The target is an AsnC family transcriptional regulator.

Target sequence: MADEEIASDTEYESAVENDDGVDIDSIDEGVLFALQRDARKVTINEIAEYVDVSPSTVRNRIDNMEEEGVIEGYEPKINYEKAGFSLRLLFICTADPNDRTNVASDVLDIVGVVNVIEMITSENNLYIETIATGTGDLIRLTNELNEYGLNVHSSEIITKNYSQPWGHFKQDISQ

Starting binder: STLFDKLVDALRPASEASDGDKMEEEFKKFVKREGVTLDDARSFVRQAKAAGNIFILIIVQVWLARQ

Predicted starting complex, target first:
């Protein structure tokens, strides 16, 4: 009892006090699931029906999750090839670990960078997804990444990306 | 010298100028001149990665993606 509580007590209390996550419940999870499937077309009433609460409750839960940063924003999923842009490249990079978070944010200002994935490993710790208008544009992107102090180790052409909502959020209540 | 060494030499002026469109044009000429096969190009990817030559890597990858 005491040994486990001693090791965990400080970390447990600190996590609770600093609440780096919002306490979300099954209603919040159902709201997130509905939004992940189609945030643009789903209505507040449809979500309310799905999670069996009032529309005003759904609105309040969405507003709270936005305010707390559980919902970071909304964006369409774009098929860039059908939009006429077939050069989608992943740059595999290393940033100085002390600057990694700042560099990750800063490189989003480079025209053509559409996603940055920060890794905790020390070697290849930034994966930078880009859309380019041509090969000259890819070389420009490479040069701009280098100018931010990144070491560009490698690249890969991205052909397809598949995704789905996180099934854990799915409510198994008959809808 | 290896075929990859010849590729590096052929693209060096455009690479030093950071001229990706010129690099792509010169690579296409190299492919025709040397009879570069798909297997050759896949080997260029491996060799460019090993050499850390990101510009050549990109050029060859784009060309392969278009075949």
């Amino acid at each position: 009892m005491a040994d486990e509580e001693i090791a965990s007590d400080t970390e447990y209390e600190s996590a609770v006090e600093n609440d780096d996550g919002v306490d979300i419940d099954s209603i919040d999870e159902g709201v997130l699931f509905a939004l992940q499937r189609d945030a643009r077309k789903v209505t507040i009433n449809e979500i309310a029906e799905y999670v069996d609460v009032s529309p005003s409750t759904v609105r309040n839960r969405i507003d709270n999750m936005e305010e707390e940063g559980v919902i970071e924003g909304y964006e369409p999923k774009i098929n860039y090839e059908k939009a006429g842009f077939s050069l989608r490249l992943l740059f595999i990079c290393t940033a100085d670990p002390n600057d990694r978070t700042n560099v990750a944010s800063d490189v989003l200002d480079i025209v053509g960078v559409v996603n940055v994935i920060e890794m905790i490993t020390s070697e290849n710790n930034l994966y930078i997804e880009t859309i380019a208008t041509g090969t000259g544009d890819l070389i420009r992107l490479t040069n701009e990444l280098n100018e931010y102090g990144l070491n560009v180790h490698s690249s890969e052409i991205i052909t397809k990306n598949y995704s789905q909502p996180w099934g854990h959020f799915k409510q198994d209540i008959s809808q | 010298s290896t075929l990859f060494d010849k590729l590096v030499d052929a693209l060096r002026p455009a690479s030093e100028a950071s001229d990706g469109d010129k690099m792509e044009e010169e690579f296409k000429k190299f492919v025709k001149r040397e009879g570069v096969t798909l297997d050759d190009a896949r080997s260029f990817v491996r060799q460019a990665k090993a050499a850390g030559n990101i510009f050549i890597l990109i050029i060859v990858q784009v060309w392969l993606a278009r075949q």

Every structure and outcome here is predicted, and none comes from measurement.

## Round 1

The binder receives S18G, K49N and L57K. S18 grazes target I139 and N143, K49 forms a salt bridge with target E156, and L57 rests against target S154. The model says these changes greatly weaken the interface. It finds no reliable placement, perhaps because the charge pair and a nonpolar contact disappear together. The starting design remains the parent, the best so far.

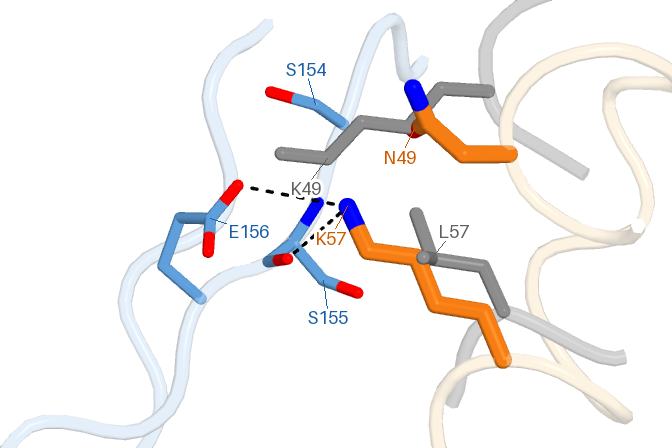
L57K and K49N near target S154 and E156, with old side chains gray, new ones orange and target residues blue. These views use one predicted model apiece and draw its polar contacts as dashes; the description keeps to bonds found in a majority of the models.

## Round 2

Next come D21Q, E24D and L57Y. D21 hydrogen-bonds to the target's G136 backbone, E24 to its T135, and L57 touches its S154. The predicted effect on binding is a large decrease. D24 keeps its bond, but Q21 does not. Y57 bonds to target E156 while binder K49 loses its salt bridge, suggesting that tyrosine displaces a better partner.

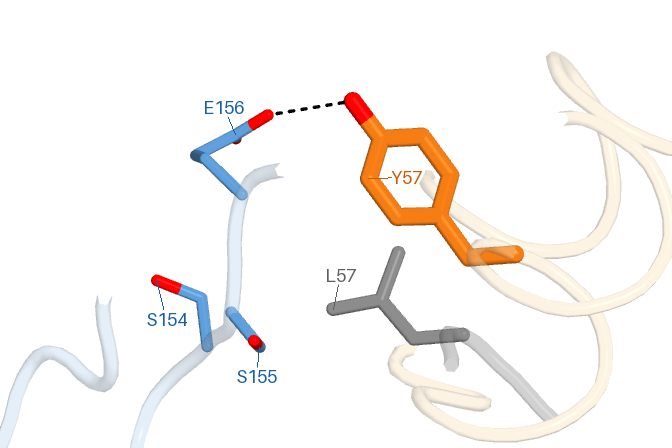
L57Y beside target S154, S155 and E156.

## Round 3

This round combines F55L, Q61L and R66Y. F55 lies against target I139 and T142, Q61 hydrogen-bonds to target S155, and R66 brushes target L87 and T135. With these changes, the binder's hold is expected to loosen sharply. No dependable complex emerges, plausibly because leucine can replace neither glutamine's bonds nor phenylalanine's broad face.

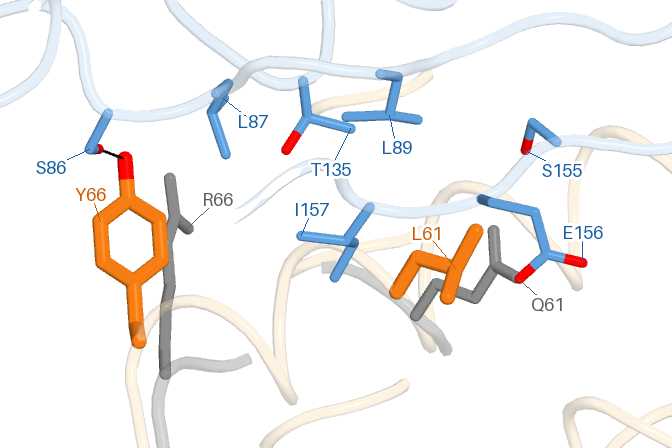
Q61L and R66Y with target L87, T135 and S155.

## Round 4

F55D, L57I and I59W all fall in the binder's fourth helix. F55 covers target I139 and T142, L57 meets target S154, and I59 just reaches target T135. The modelled interface is much weaker, and its geometry is uncertain. Putting a charged aspartate against a largely nonpolar patch is a likely cost.

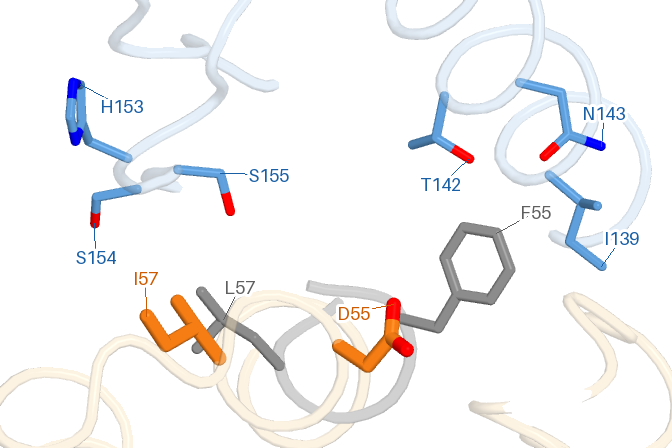
L57I and F55D near target I139, T142 and S154.

## Round 5

The changes are G20L, D21F and F55Q. G20 skims target T135, G136 and I139, D21 bonds to the target backbone, and F55 contacts target I139 and T142. Predicted binding drops steeply. The binder has no settled position, and the bulkier residues may crowd its second helix against the target.

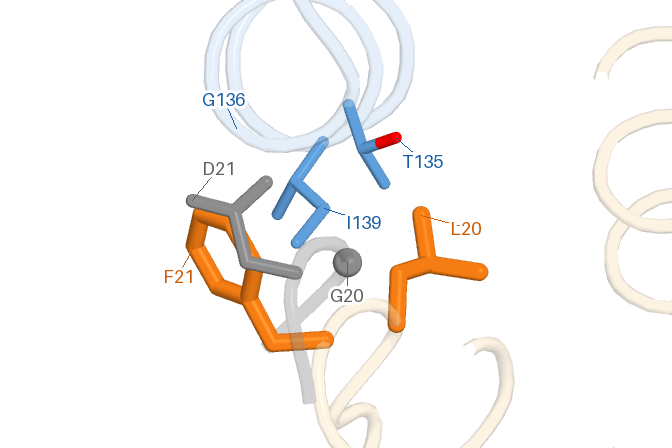
G20L and D21F beside target T135, G136 and I139.

## Round 6

Here the binder takes S18I, Q61L and V62Q. S18 lightly touches target I139 and N143, Q61 bonds to target S155, and V62 sits against target L87. Given these changes, the computed grip slackens greatly, leaving no trustworthy arrangement. Polarity seems mismatched twice, with leucine facing a hydrogen-bonding site and glutamine facing a hydrophobic one.

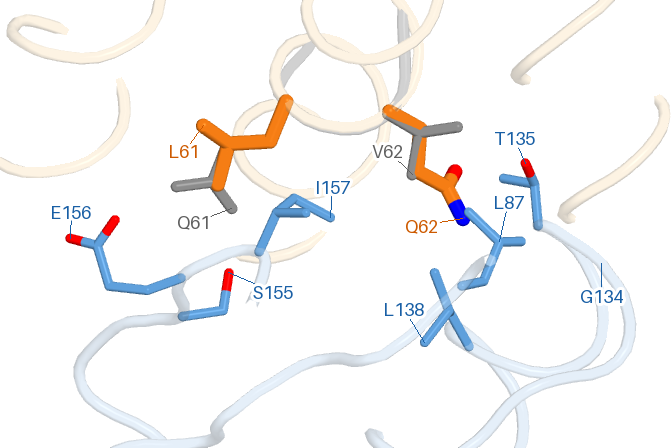
V62Q and Q61L, overlaid on the parent's pose, near target L87 and S155.

## Round 7

D21E, L57R and V62D alter residues that contact target G136, S154 and L87, respectively. The model reports a far weaker interface and cannot place the binder reliably. Burying aspartate beside target L87 would strip water from a charge, which may account for part of the loss.

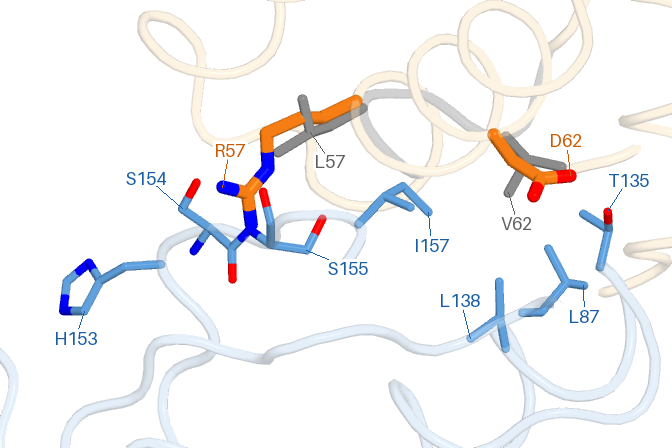
L57R and V62D, overlaid on the parent's pose, near target L87 and S154.

## Round 8

This variant carries E24D, L57F and Q61R. E24 bonds to target T135, L57 leans on target S154, and Q61 engages target S155 and I157. The computed result is a large fall in binding. The new contacts are uncertain, but arginine is longer than glutamine and lacks its side-chain acceptor, so it may fit the target strand poorly.

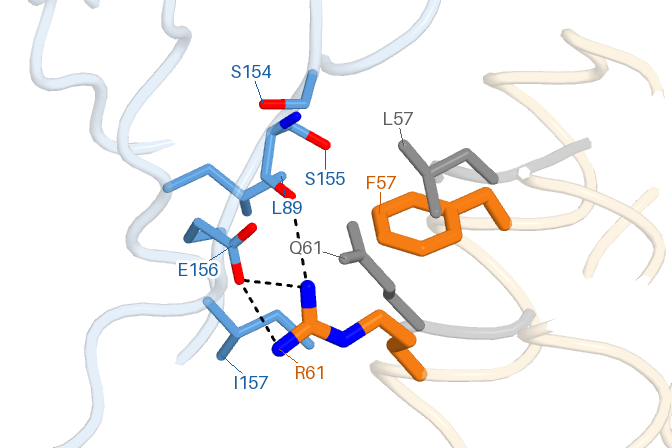
Q61R and L57F along target S154 to I157.

## Round 9

E24Q, F55W and V62T replace the binder residues facing target T135, the I139 and T142 patch, and L87, respectively. With all three present, the predicted hold is far looser, and no clear binding mode appears. Tryptophan may be too large for its site, or threonine too polar beside leucine.

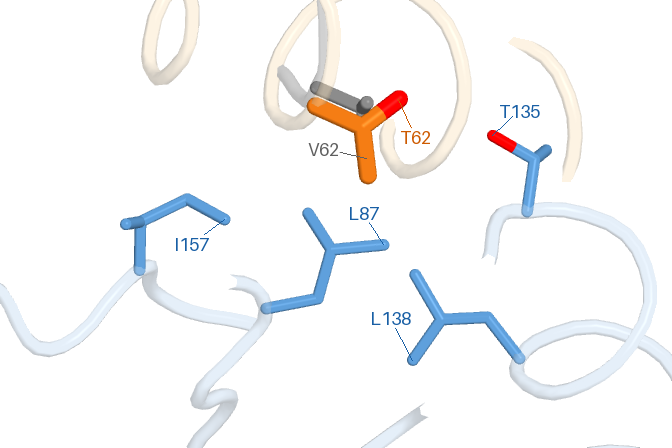
V62T among target L87, L138 and I157.

## Round 10

The changes are S18H, F27L and A65Y. S18, in a loop, grazes target I139 and N143, F27 has no lasting target contact, and A65 touches target I157. The model says this set strengthens the interface, and the variant becomes the parent.

H18 hydrogen-bonds to target N143, while Y65 spreads across target S86, I157 and T159. L27 still makes no steady contact. The two larger side chains probably reach surface that serine and alanine leave unused, though their contributions cannot be separated.

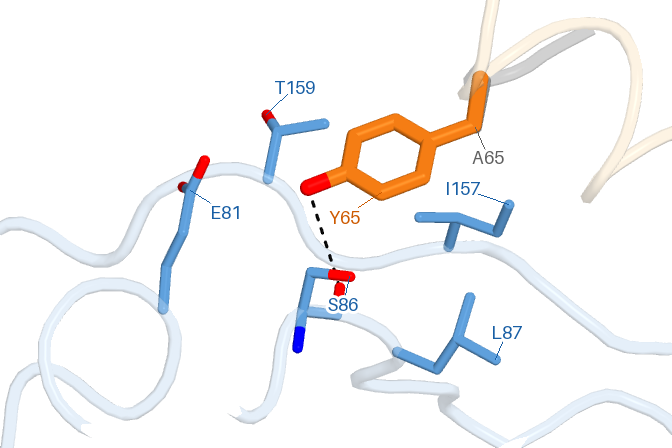
A65Y with target S86, I157 and T159.

## Round 11

The new parent receives D21L, I59E and Y65H. D21 bonds to the target's G136 backbone, I59 now rests on its T135, and Y65 covers its S86, I157 and T159. Predicted binding decreases greatly, with no convincing placement. Leucine cannot make aspartate's bond, and the other two changes may give up useful nonpolar packing.

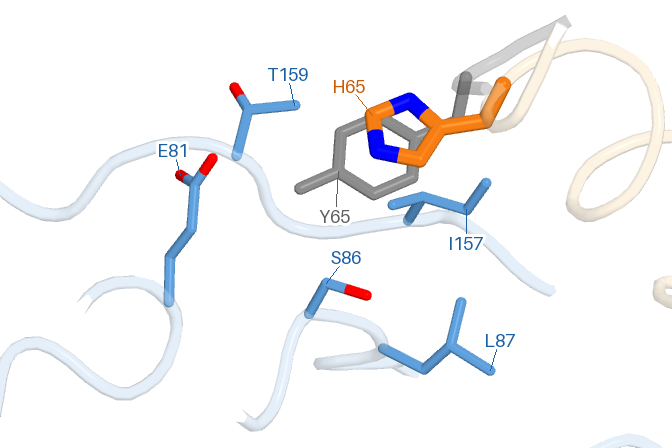
Y65H near target S86, I157 and T159.

## Round 12

Next are E24G, Q61V and Y65F. E24 bonds to target T135, Q61 bonds to target S155, and Y65 lies over target S86, I157 and T159. Once these are in place, the hold is expected to weaken severely. The complex is poorly defined, but valine's inability to replace glutamine's hydrogen bonds is a plausible cause.

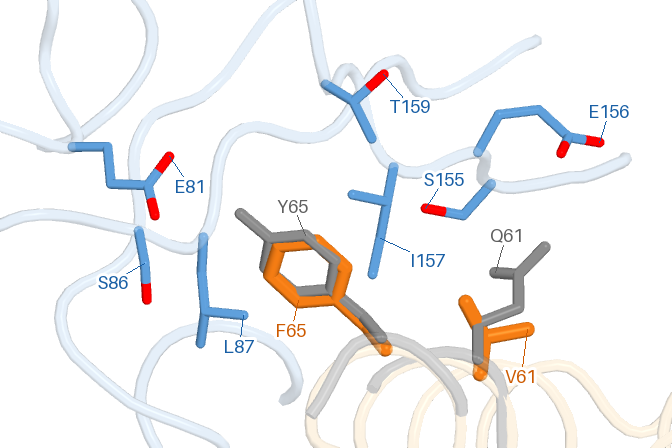
Y65F and Q61V with target S86, S155, I157 and T159.

## Round 13

This round combines E24G, K49R and I59A. E24 and I59 both contact target T135, and K49, in the third helix, pairs with target E156. The model finds a stronger interface, and all three changes carry forward.

R49 keeps the salt bridge and adds hydrogen bonds to target S154 and the S155 backbone. G24 and A59 largely let go of target T135. Elsewhere, binder H18 gains packing against target N143, I58 reaches target I139, and R66 bonds to the target's T133 backbone. Arginine's branched, donor-rich tip probably suits this polar strand, although no change is tested alone. E24G also appears in round 12, so that loss more likely reflects Q61V or Y65F.

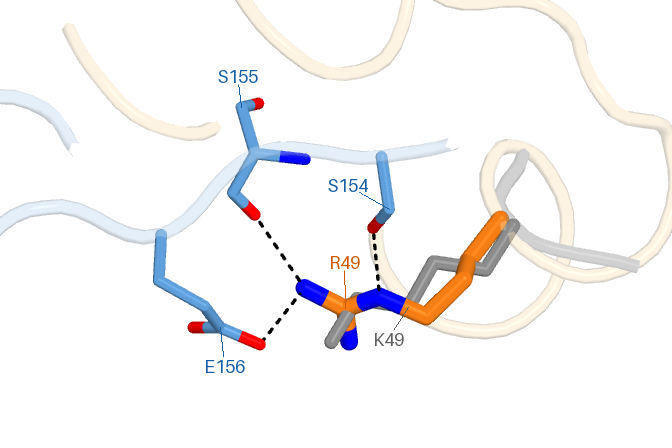
K49R beside target S154, S155 and E156.

## Round 14

The binder takes D21S, R49L and Q61H. D21 now only brushes target G136, while R49 bonds along target S154 to E156 and Q61 to target S155. The computed effect is a steep decline in binding, with no reliable geometry. Leucine cannot supply arginine's polar bonds, and histidine may not match glutamine's reach.

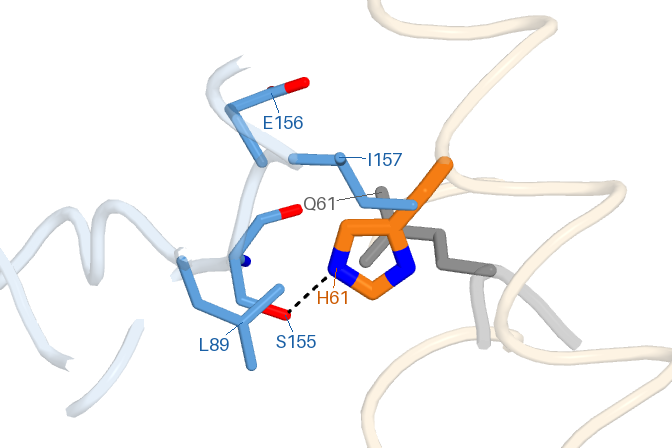
Q61H near target L89, S155 and I157.

## Round 15

The changes are L57S, I58S and R66T. L57 touches target S154, I58 nestles among target F91, L138 and I139, and R66 bonds to target S86 and the T133 backbone. With these present, the modelled hold loosens drastically and the binder's position is unclear. The shorter, polar side chains probably leave the hydrophobic centre underfilled.

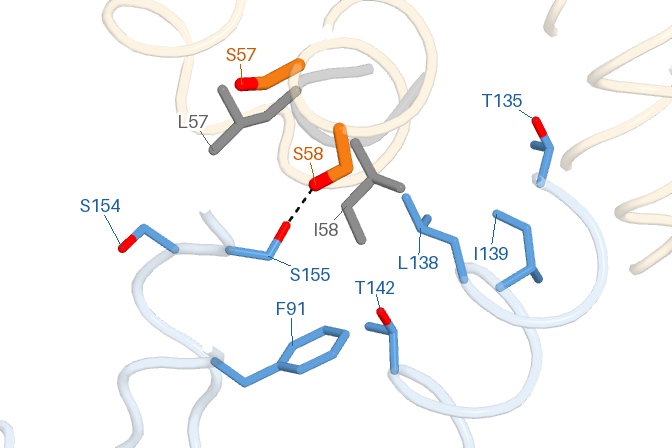
I58S and L57S with target F91, L138, I139 and S154.

## What the predictions favor

The best design comes from round 13 and is predicted to bind far better than the start. It carries S18H, E24G, F27L, K49R, I59A and A65Y.

Final binder: STLFDKLVDALRPASEAHDGDKMGEELKKFVKREGVTLDDARSFVRQARAAGNIFILIAVQVWLYRQ

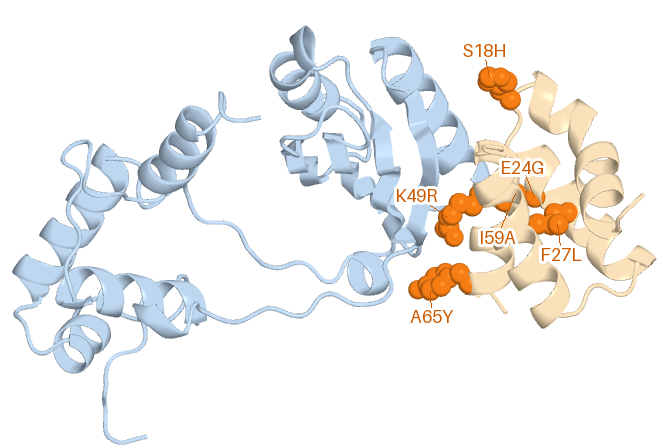
The final complex, with the target pale blue, the binder pale orange and side chains that differ from the start as orange spheres.

The predictions favor a hydrophobic face on the binder's fourth helix. I54, F55, I58 and V62 cover target L87, F91, L138, I139, T142 and V152, with L57 alongside and Y65 extending the face to target I157 and T159. The target's S154 to E156 strand appears to want polar partners, namely arginine at binder position 49 and glutamine at 61. Binder H18 and R66 add outlying hydrogen bonds, while positions 24 and 59 can be small.

Because changes always come in groups, the lessons for single positions remain inferences. The predictions argue against polar residues at binder positions 55, 58 and 62, bulky hydrophobic ones at 20 and 21, replacing F55, L57 or Q61, and giving up the positive charge at 49.